A phenylalanine on one helix of the target, a putative quinol monooxygenase from Alphaproteobacteria, sits amid a patch of hydrophobic side chains edged by a few charged ones. The binder modelled against this patch is a nanobody of 119 residues. All structures and outcomes here come from computation, and none has been measured in a laboratory.

Target sequence: MVSLMAIIRCKPGSVETVLGALLAVGDYVKAHEAGTLDYVVIRSTDDPSILITQERFADAAAMTAHNDGDGSKAFFSATIGLLGEVTVHVGDVVNAVSAKR

Starting nanobody: QVQLAETGGGLVQPGGARTLSCAASESISLFPYTGWYRQAPGKPRELVAEINLLLVPKYGDSLKGRFTISRDNAANTVNLQMNNLAPEDTALYYCNAIRVDDDEEEDYWGQGTQVTVSS

Folding the sequences together gives this model.
Amino acid sequence: MVSLMAIIRCKPGSVETVLGALLAVGDYVKAHEAGTLDYVVIRSTDDPSILITQERFADAAAMTAHNDGDGSKAFFSATIGLLGEVTVHVGDVVNAVSAKR
Amino acid sequence: QVQLAETGGGLVQPGGARTLSCAASESISLFPYTGWYRQAPGKPRELVAEINLLLVPKYGDSLKGRFTISRDNAANTVNLQMNNLAPEDTALYYCNAIRVDDDEEEDYWGQGTQVTVSS
């Protein structure tokens, strides 16, 4: 299992548009991407211009299919010129624990 | 319209390292996908590495772990660090940038920089 975390600083005035585009990726994931196991969109409470994604994939091939797929292409098209600094970390899932349910 | 200029090629010893750099004439933030391809004589052009607008990399099958792609938006460059080079890595290396406009992809290519690993 492979995990990706993206930290996206949106340009001034762009955060709602970028957020909408991230939510549209989530809709695409739900409809088309069985290999994308989790897709979480987070808005930073300390800096509302920062959006974060936490993503989990069955394997590296599933991550590639997501990043090269039509959902991601639509996101890039919708957000051209709207993103400031972006930081991404990709890693193997070492452990996952849920305390309830 | 974007012009891509590769640098960093040359002759290298087996086991050696090289960093290739690609400078773009327009902001690389306009290109959802940027990357490096290579072509050895008599072979088809193949993917070496690609990095998207969110800085997520993708590598050619046998190149993972030896090669690292990075994108420097401030310097407006796409860089390829190549380690542990072997004669099989001898090729003309091309910078590539892809614009995506409403389901249409448009590829832009540099002229290439030669990397030669001595046997």
């Amino acid at each position: 299992m492979v995990s990706l975390m993206a930290i996206i600083r949106c340009k001034p005035g762009s955060v709602e548009t970028v957020l909408g585009a991230l939510l549209a990726v989530g809709d695409y994931v739900k409809a088309h991407e069985a290999g994308t196991l989790d897709y979480v969109v987070i808005r930073s409470t300390d800096d509302p211009s920062i959006l974060i994604t936490q993503e989990r994939f069955a394997d590296a091939a599933a991550m590639t299919a997501h990043n090269d797929g039509d959902g991601s292409k639509a996101f890039f098209s919708a957000t051209i010129g709207l993103l400031g600094e972006v930081t991404v970390h990709v890693g193997d899932v070492v452990n996952a624990v849920s305390a309830k349910r | 319209q974007v012009q891509l200029a590769e640098t960093g090629g040359g002759l290298v010893q087996p086991g050696g390292a090289r960093t290739l750099s690609c400078a773009a004439s327009e902001s690389i933030s306009l290109f959802p996908y940027t990357g490096w391809y290579r072509q050895a004589p008599g072979k088809p052009r193949e993917l070496v590495a690609e990095i998207n607008l969110l800085l997520v990399p993708k590598y050619g099958d046998s190149l993972k772990g030896r090669f690292t792609i990075s994108r420097d938006n401030a310097a407006n460059t796409v860089n390829l660090q190549m380690n542990n080079l072997a004669p099989e890595d001898t090729a003309l290396y091309y910078c590539n940038a892809i614009r995506v406009d409403d389901d249409e992809e448009e590829d832009y290519w540099g002229q290439g920089t030669q990397v030669t690993v001595s046997s």

Residues are numbered sequentially along each chain, not by an antibody scheme. That phenylalanine is the target's Phe76, and the binder surrounds it with Pro32 and Tyr33 from CDR1 and Asn52, Leu53 and Leu54 from CDR2. Binder Lys58 forms a salt bridge with target Asp68, as does binder Glu105, in CDR3, with target Lys73.

Every mutation is made in the binder. Each mutant is built on and compared with the incumbent, the best design so far, which at first is the starting nanobody.

## Mutant 1: position 50

Glu50, in CDR2, lies near the target's Asp68, which is also negative. Is arginine in place of Glu50 an improvement or a regression in predicted binding?

Neither: it performs on par, and the incumbent stays. Arg50 forms a salt bridge with Asp68, yet brings no clear gain. Perhaps that aspartate, already paired with the binder's Lys58, has little more to offer.

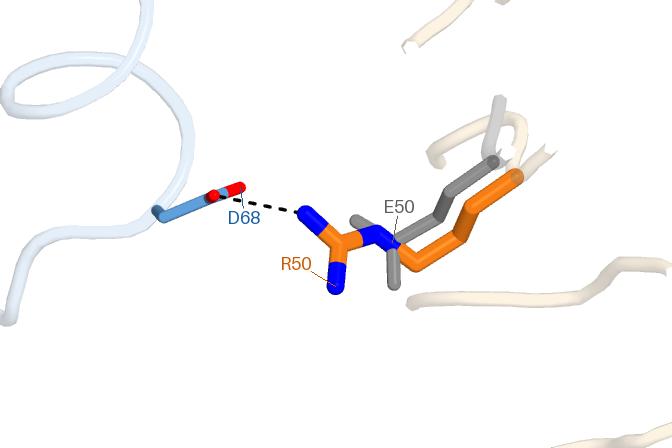
Arginine in place of Glu50 beside Asp68, with the old side chain gray, the new one orange and the target's residues blue. These views use one predicted model apiece and draw its polar contacts as dashes; the text counts only contacts that most of the models share.

## Mutant 2: positions 32 and 53

Pro32 rests against the target's Phe76 and Ile80, and Leu53 against its Phe76 and Leu83. Would arginine in place of Pro32, together with phenylalanine in place of Leu53, be expected to mature affinity?

No, the pair erodes predicted affinity and is dropped. The mutant has no reliable modelled pose. Added charge or bulk may disturb the hydrophobic packing, but neither mutation can be blamed alone.

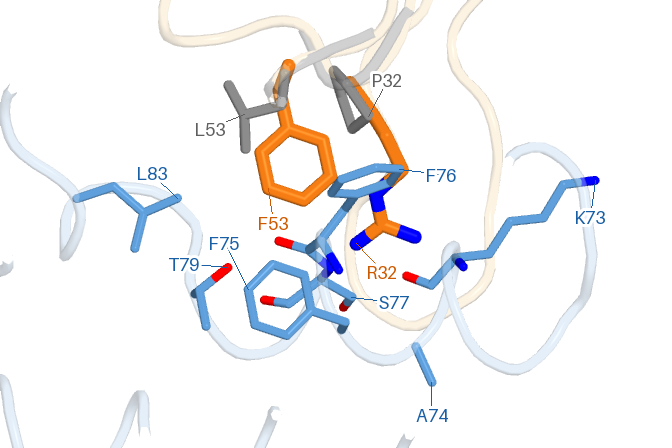
Arg32 and Phe53, laid onto the earlier design's pose, near target Phe75, Phe76, Ser77 and Leu83.

## Mutant 3: position 52

Asn52, in CDR2, lies against the target's Phe76. How should arginine in place of Asn52 rank in predicted binding?

Below the incumbent, which is kept. No trustworthy arrangement of the complex emerges. A long, charged side chain probably fits poorly where a compact one meets the aromatic ring.

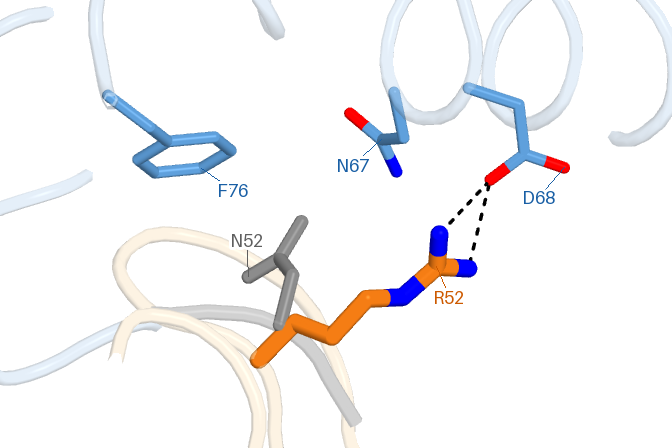
Arginine in place of Asn52, with target Asn67, Asp68 and Phe76.

## Mutant 4: position 100

Val100, in CDR3, only grazes the target's Ser77. Does isoleucine in place of Val100 strengthen predicted binding?

Yes, and this mutant becomes the incumbent. Ile100 packs against the target's Lys73, while the binder's Leu55 gains a contact with target Val86. The extra carbon likely helps the side chain reach the lysine, whose hydrocarbon stem makes a good packing surface.

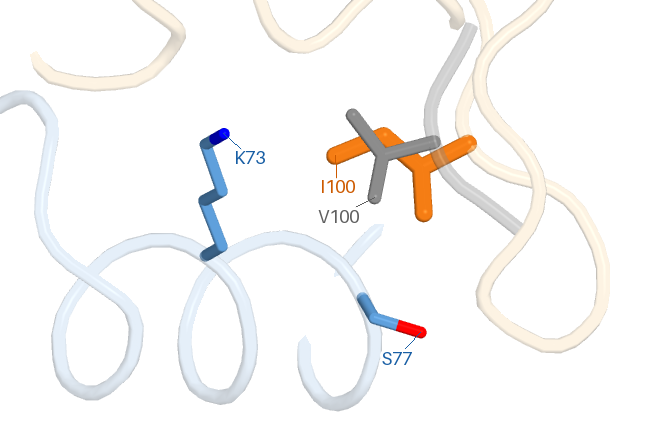
Isoleucine in place of Val100, with target Lys73 and Ser77.

## Mutant 5: position 102

Asp102, in an acidic stretch of CDR3, makes no lasting contact with the target. Suppose glycine were present in place of Asp102. Would the model show a poorer binder?

No, a better one, and Gly102 joins Ile100 in the incumbent. The glycine just brushes the target's Ser77, too little to explain the gain. Shedding a charge or freeing the backbone may let the loop settle more comfortably.

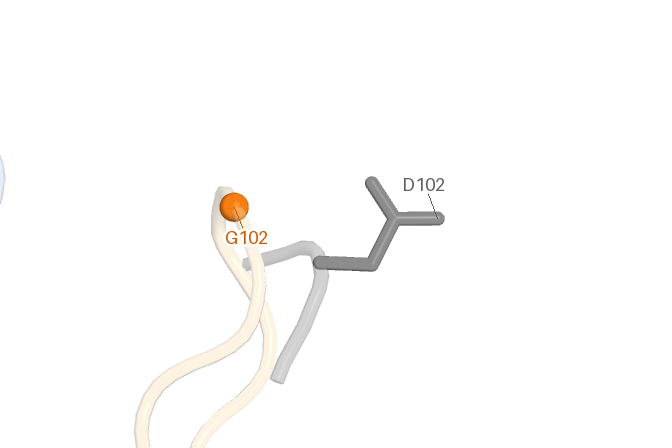
Glycine in place of Asp102, with no target residue close enough to be drawn.

## Mutant 6: position 31

Phe31, in CDR1, makes only glancing contact with the target's Ile80. Is tryptophan in place of Phe31 predicted to be an improvement or a regression?

A large regression, so Phe31 stays. The mutant cannot be placed on the target with confidence. So faint a contact hardly explains the loss, but the phenylalanine may support its own loop in a way the larger ring cannot.

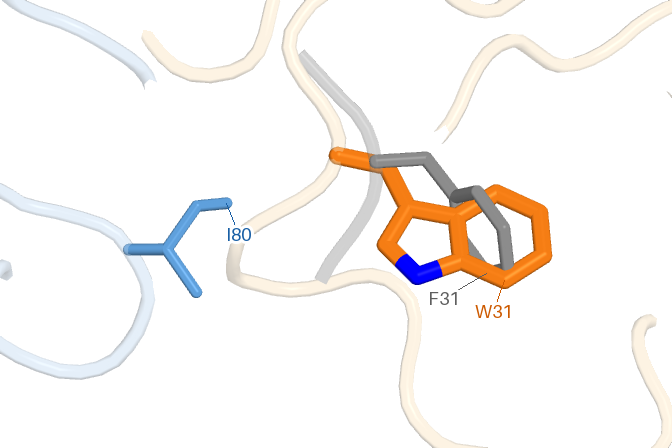
Tryptophan in place of Phe31, laid onto the earlier design's pose, near target Ile80.

## Mutant 7: position 56

Val56, in CDR2, packs against Leu4 and Val88 on the target's strands. Would phenylalanine in place of Val56 count as affinity-maturing in the model?

No, predicted affinity falls sharply, and the valine is kept. The complex has no dependable pose. Both residues are hydrophobic, so the likely trouble is shape: a rigid ring may overfill a space that suits valine.

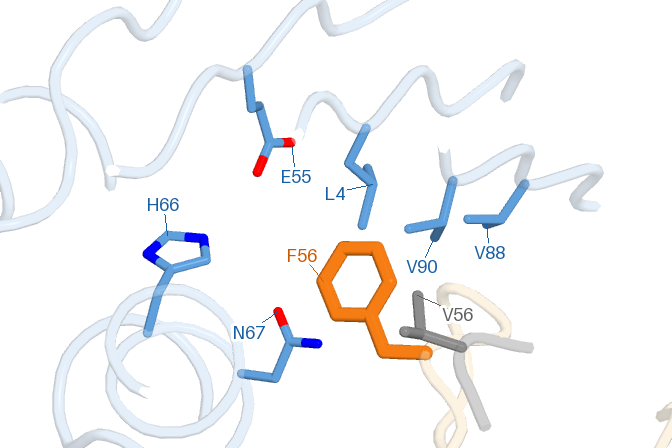
Phenylalanine in place of Val56, among target Leu4, Glu55, His66, Asn67, Val88 and Val90.

## Mutant 8: position 32

Pro32 still lies against the target's Phe76 and Ile80. Where does alanine in place of Pro32 rank in computed binding?

Level with the incumbent, which keeps its proline. Ala32 holds on to Phe76 but loses Ile80, and the binder's Gly102 gains a backbone hydrogen bond to target Ser77. These changes may offset each other, and the proline ring appears dispensable when another small nonpolar residue replaces it.

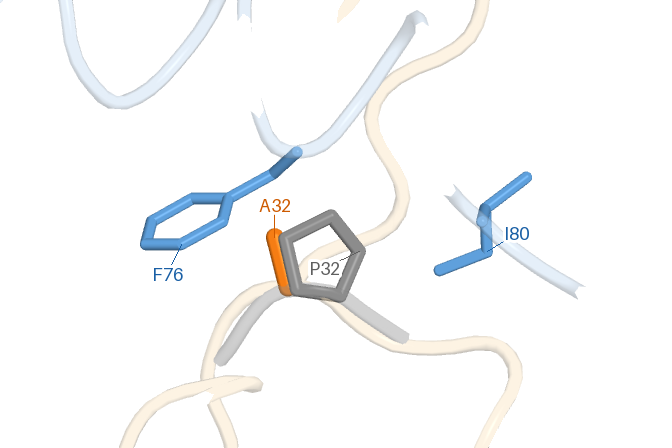
Alanine in place of Pro32, with target Phe76 and Ile80.

## Mutant 9: position 33

Tyr33 packs against the target's Lys73 and Phe76 and hydrogen-bonds to the backbone of its Asn67. Is arginine in place of Tyr33 expected to strengthen binding?

No, predicted binding gets much weaker, and the mutation is discarded. The model finds no convincing pose. Arginine removes the aromatic ring and would bring positive charge near Lys73, either of which could be costly.

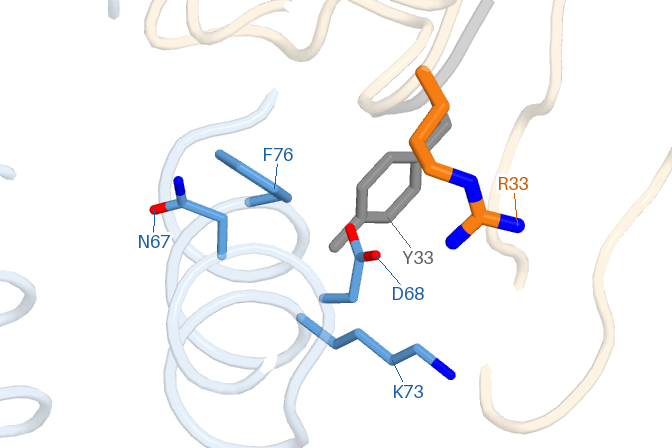
Arginine in place of Tyr33, with target Asn67, Asp68, Lys73 and Phe76.

## Mutant 10: position 55

Leu55, in CDR2, rests on the target's Val86. Suppose isoleucine stood in place of Leu55. Would the nanobody be predicted to bind more poorly?

Yes, so the leucine remains. Ile55 still packs on Val86, and the contacts do not account for the loss. Isoleucine branches closer to the backbone, which may suit this part of the loop less well.

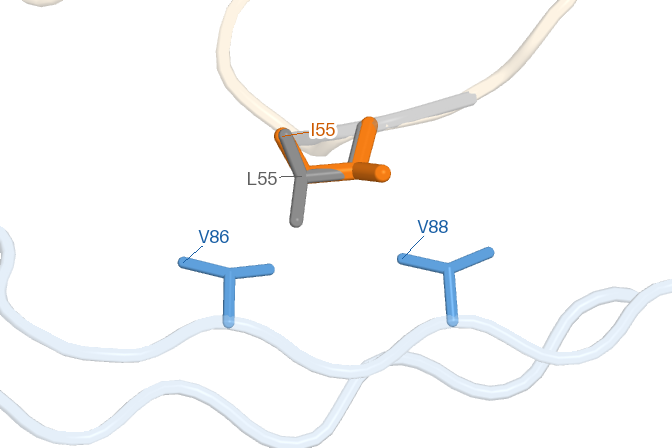
Isoleucine in place of Leu55, with target Val86 and Val88.

## Mutant 11: position 33

Tyr33 lies against the target's Lys73 and Phe76, with its hydrogen bond to the Asn67 backbone. For modelled binding, is glutamate in place of Tyr33 an improvement or a regression?

A severe regression, and the incumbent stands. Although glutamate could in principle pair with Lys73, no reliable pose results. Since both charges fare badly here, the loss of the ring's packing is a likelier cause than the sign of the charge.

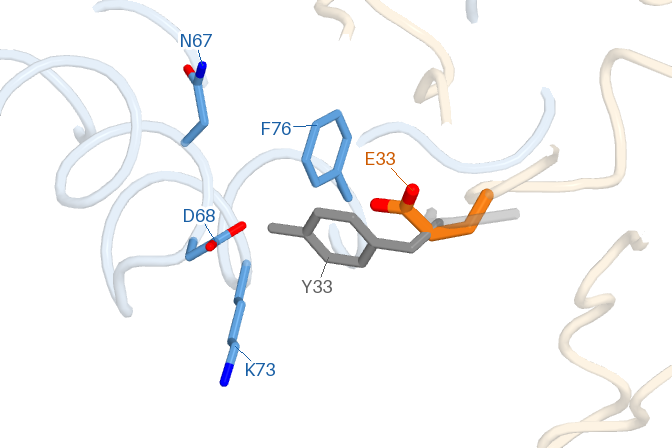
Glutamate in place of Tyr33, with target Asn67, Asp68, Lys73 and Phe76.

## Mutant 12: positions 29 and 57

Ser29, in CDR1, skims the target's Ile80 and Gly81, while Pro57, in CDR2, has no stable target contact. Would glutamate in place of Ser29, with threonine in place of Pro57, be predicted to mature affinity?

Yes, and both mutations enter the incumbent. Glu29 keeps the light contacts and adds one with the target's Lys11, though without a salt bridge. Thr57 makes no lasting contact, and the binder's Val56 loses target Val88. Attraction to Lys11 or a more relaxed CDR2 might help, but the two effects cannot be separated.

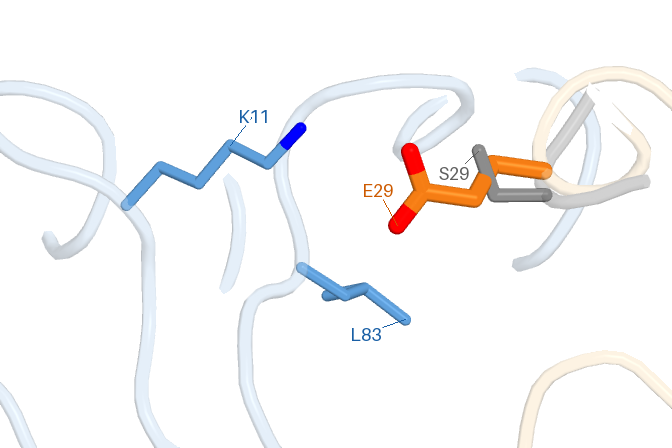
Glutamate in place of Ser29, with target Lys11 and Leu83.

## Mutant 13: position 32

In this incumbent too, Pro32 packs against the target's Phe76 and Ile80. How should glutamate in place of Pro32 rank in predicted binding?

Far below the incumbent, so it is set aside. Glu32 keeps both contacts, and the binder even gains packing of Val56 on target Val88 and Ile100 on target Ser77. Contacts alone therefore miss the problem. Given that alanine is tolerated, the likely cost is stripping water from a carboxylate against hydrophobic side chains.

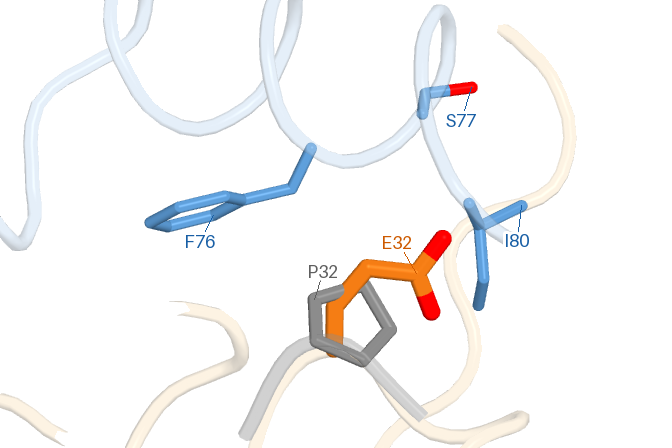
Glutamate in place of Pro32, with target Phe76, Ser77 and Ile80.

## Mutant 14: position 30

Leu30, in CDR1, only just reaches the target's Ile80. Does isoleucine in place of Leu30 strengthen binding in the model?

No, predicted binding stays about the same, and the incumbent is unchanged. Ile30 touches Ile80 just as lightly, while the binder's Tyr33 picks up a contact with target Asp68. Branching probably matters little at the rim of the interface.

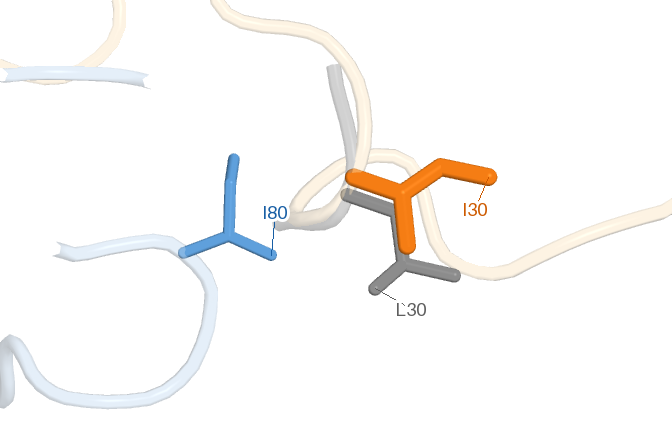
Isoleucine in place of Leu30, near target Ile80.

## Mutant 15: position 31

Phe31 still grazes the target's Ile80, but the incumbent now carries Glu29 and Thr57. Suppose tryptophan were in place of Phe31 on this background. Would the modelled binder be poorer?

Yes, far poorer, and the phenylalanine stays. Once more the pose is uncertain. The same result on both backgrounds suggests a difficulty with tryptophan at this position itself.

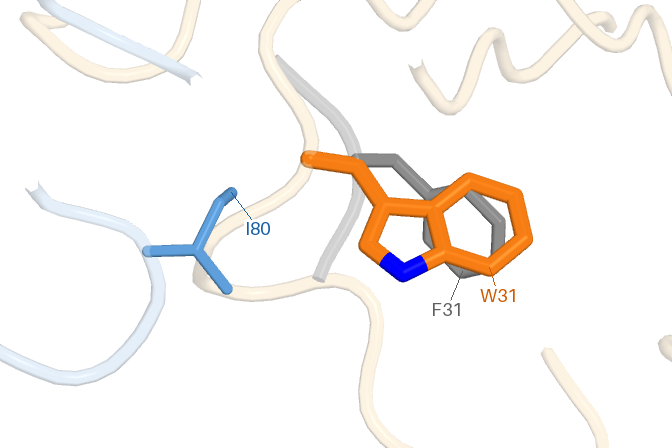
Trp31, laid onto the earlier design's pose, near target Ile80.

## Mutant 16: position 30

Leu30 has only its faint contact with the target's Ile80. Is tryptophan in place of Leu30 an improvement or a regression in computed binding?

Neither: it matches the incumbent and is not adopted. Trp30 packs against the target's Ile80 and Gly81 without a clear benefit. Unlike its neighbour at 31, this position seems to have room for a large ring.

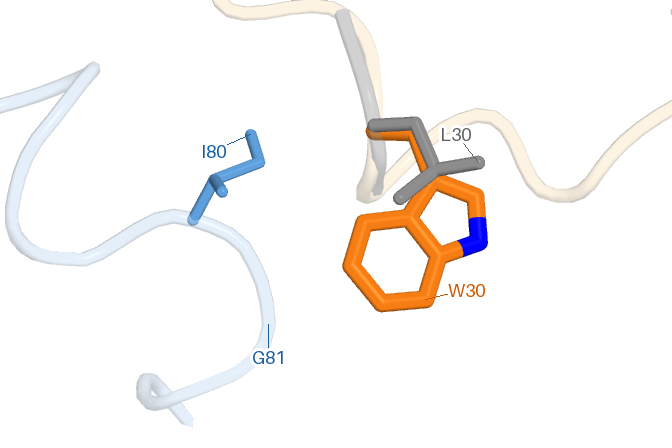
Tryptophan in place of Leu30, with target Ile80 and Gly81.

## Mutant 17: position 29

Glu29 lightly touches the target's Lys11, Ile80 and Gly81. Would tyrosine in place of Glu29 be expected to mature affinity?

No, it erodes predicted affinity badly, and Glu29 is retained. The mutant settles into no credible pose. Earlier incumbents manage with serine here, so the bulky ring is a likelier culprit than the lost charge alone.

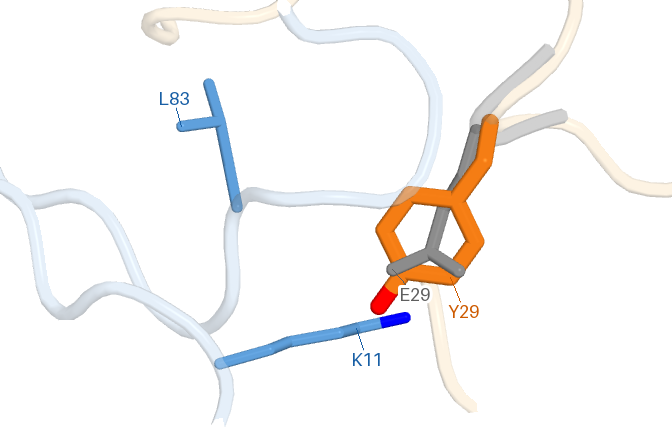
Tyrosine in place of Glu29, with target Lys11 and Leu83.

## Mutant 18: position 52

Asn52 continues to pack against the target's Phe76. Where does leucine in place of Asn52 rank in predicted binding?

Far below the incumbent, which keeps its asparagine. Leucine might seem a natural partner for phenylalanine, yet its pose is unreliable. As arginine also loses ground, the small polar amide may be needed to fit the space or to shape CDR2.

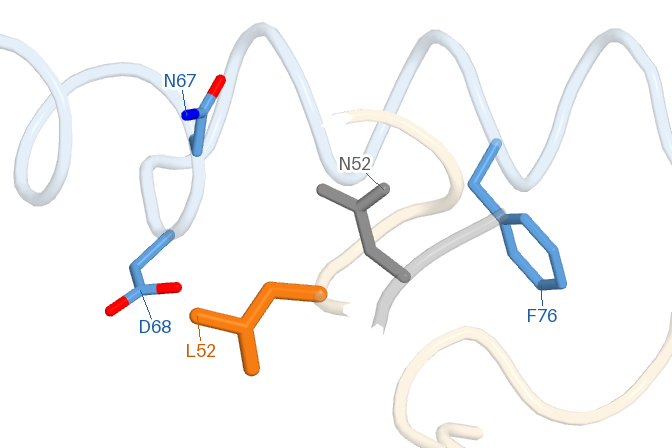
Leucine in place of Asn52, with target Asn67, Asp68 and Phe76.

## Mutant 19: positions 33 and 34

Tyr33 contacts the target's Lys73, Phe76 and Asn67 backbone, whereas Thr34 has no regular target partner. Does phenylalanine in place of Tyr33, with leucine in place of Thr34, strengthen predicted binding?

No, it stays about the same, and neither mutation is carried forward. Phe33 keeps the packing on Lys73 and Phe76 but loses the hydrogen bond, and Leu34 makes no lasting target contact. The ring thus seems to matter more than the hydroxyl, although Leu34 could be masking a loss.

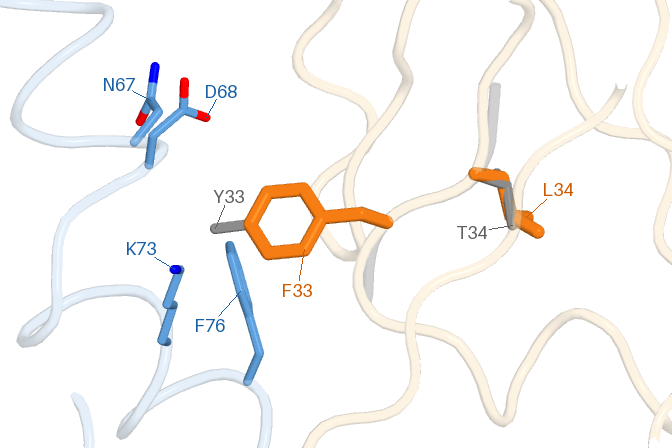
Phenylalanine in place of Tyr33 and leucine in place of Thr34, with target Asn67, Asp68, Lys73 and Phe76.

## What the target wants

The best design overall is mutant 12, which differs from the start by Glu29, Thr57, Ile100 and Gly102. It is predicted to bind far better than the starting nanobody, with moderate confidence in the modelled interface.

Final nanobody: QVQLAETGGGLVQPGGARTLSCAASESIELFPYTGWYRQAPGKPRELVAEINLLLVTKYGDSLKGRFTISRDNAANTVNLQMNNLAPEDTALYYCNAIRIDGDEEEDYWGQGTQVTVSS

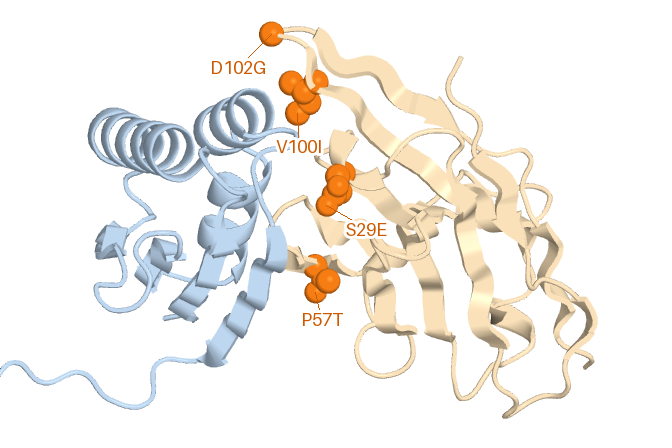
The whole final complex, with the target pale blue, the binder pale orange and the side chains that differ from the start as orange spheres.

The predictions favor a close, uncharged fit around the target's Phe76: a small nonpolar residue at binder position 32, an aromatic ring at 33 and asparagine at 52. Binder Leu53 and Leu54 complete that cluster, with Leu54 also reaching target Ile8, Phe75 and Val86, though neither is tested alone. Against the target's strands, leucine is preferred to isoleucine at 55, and valine to phenylalanine at 56.

At the edges, the favored design has isoleucine at 100 against the target's Lys73, glycine at 102, and Glu29 together with Thr57. It keeps the salt bridges from binder Lys58 to target Asp68 and from binder Glu105 to target Lys73. A further bridge from position 50 brings no clear gain, nor does extra packing from position 30.

The predictions argue against charge at 32, 33 or 52, against leucine at 52, and against tyrosine at 29, tryptophan at 31 or phenylalanine at 56. They favor preserving the fit around Phe76 and making modest adjustments at its margins.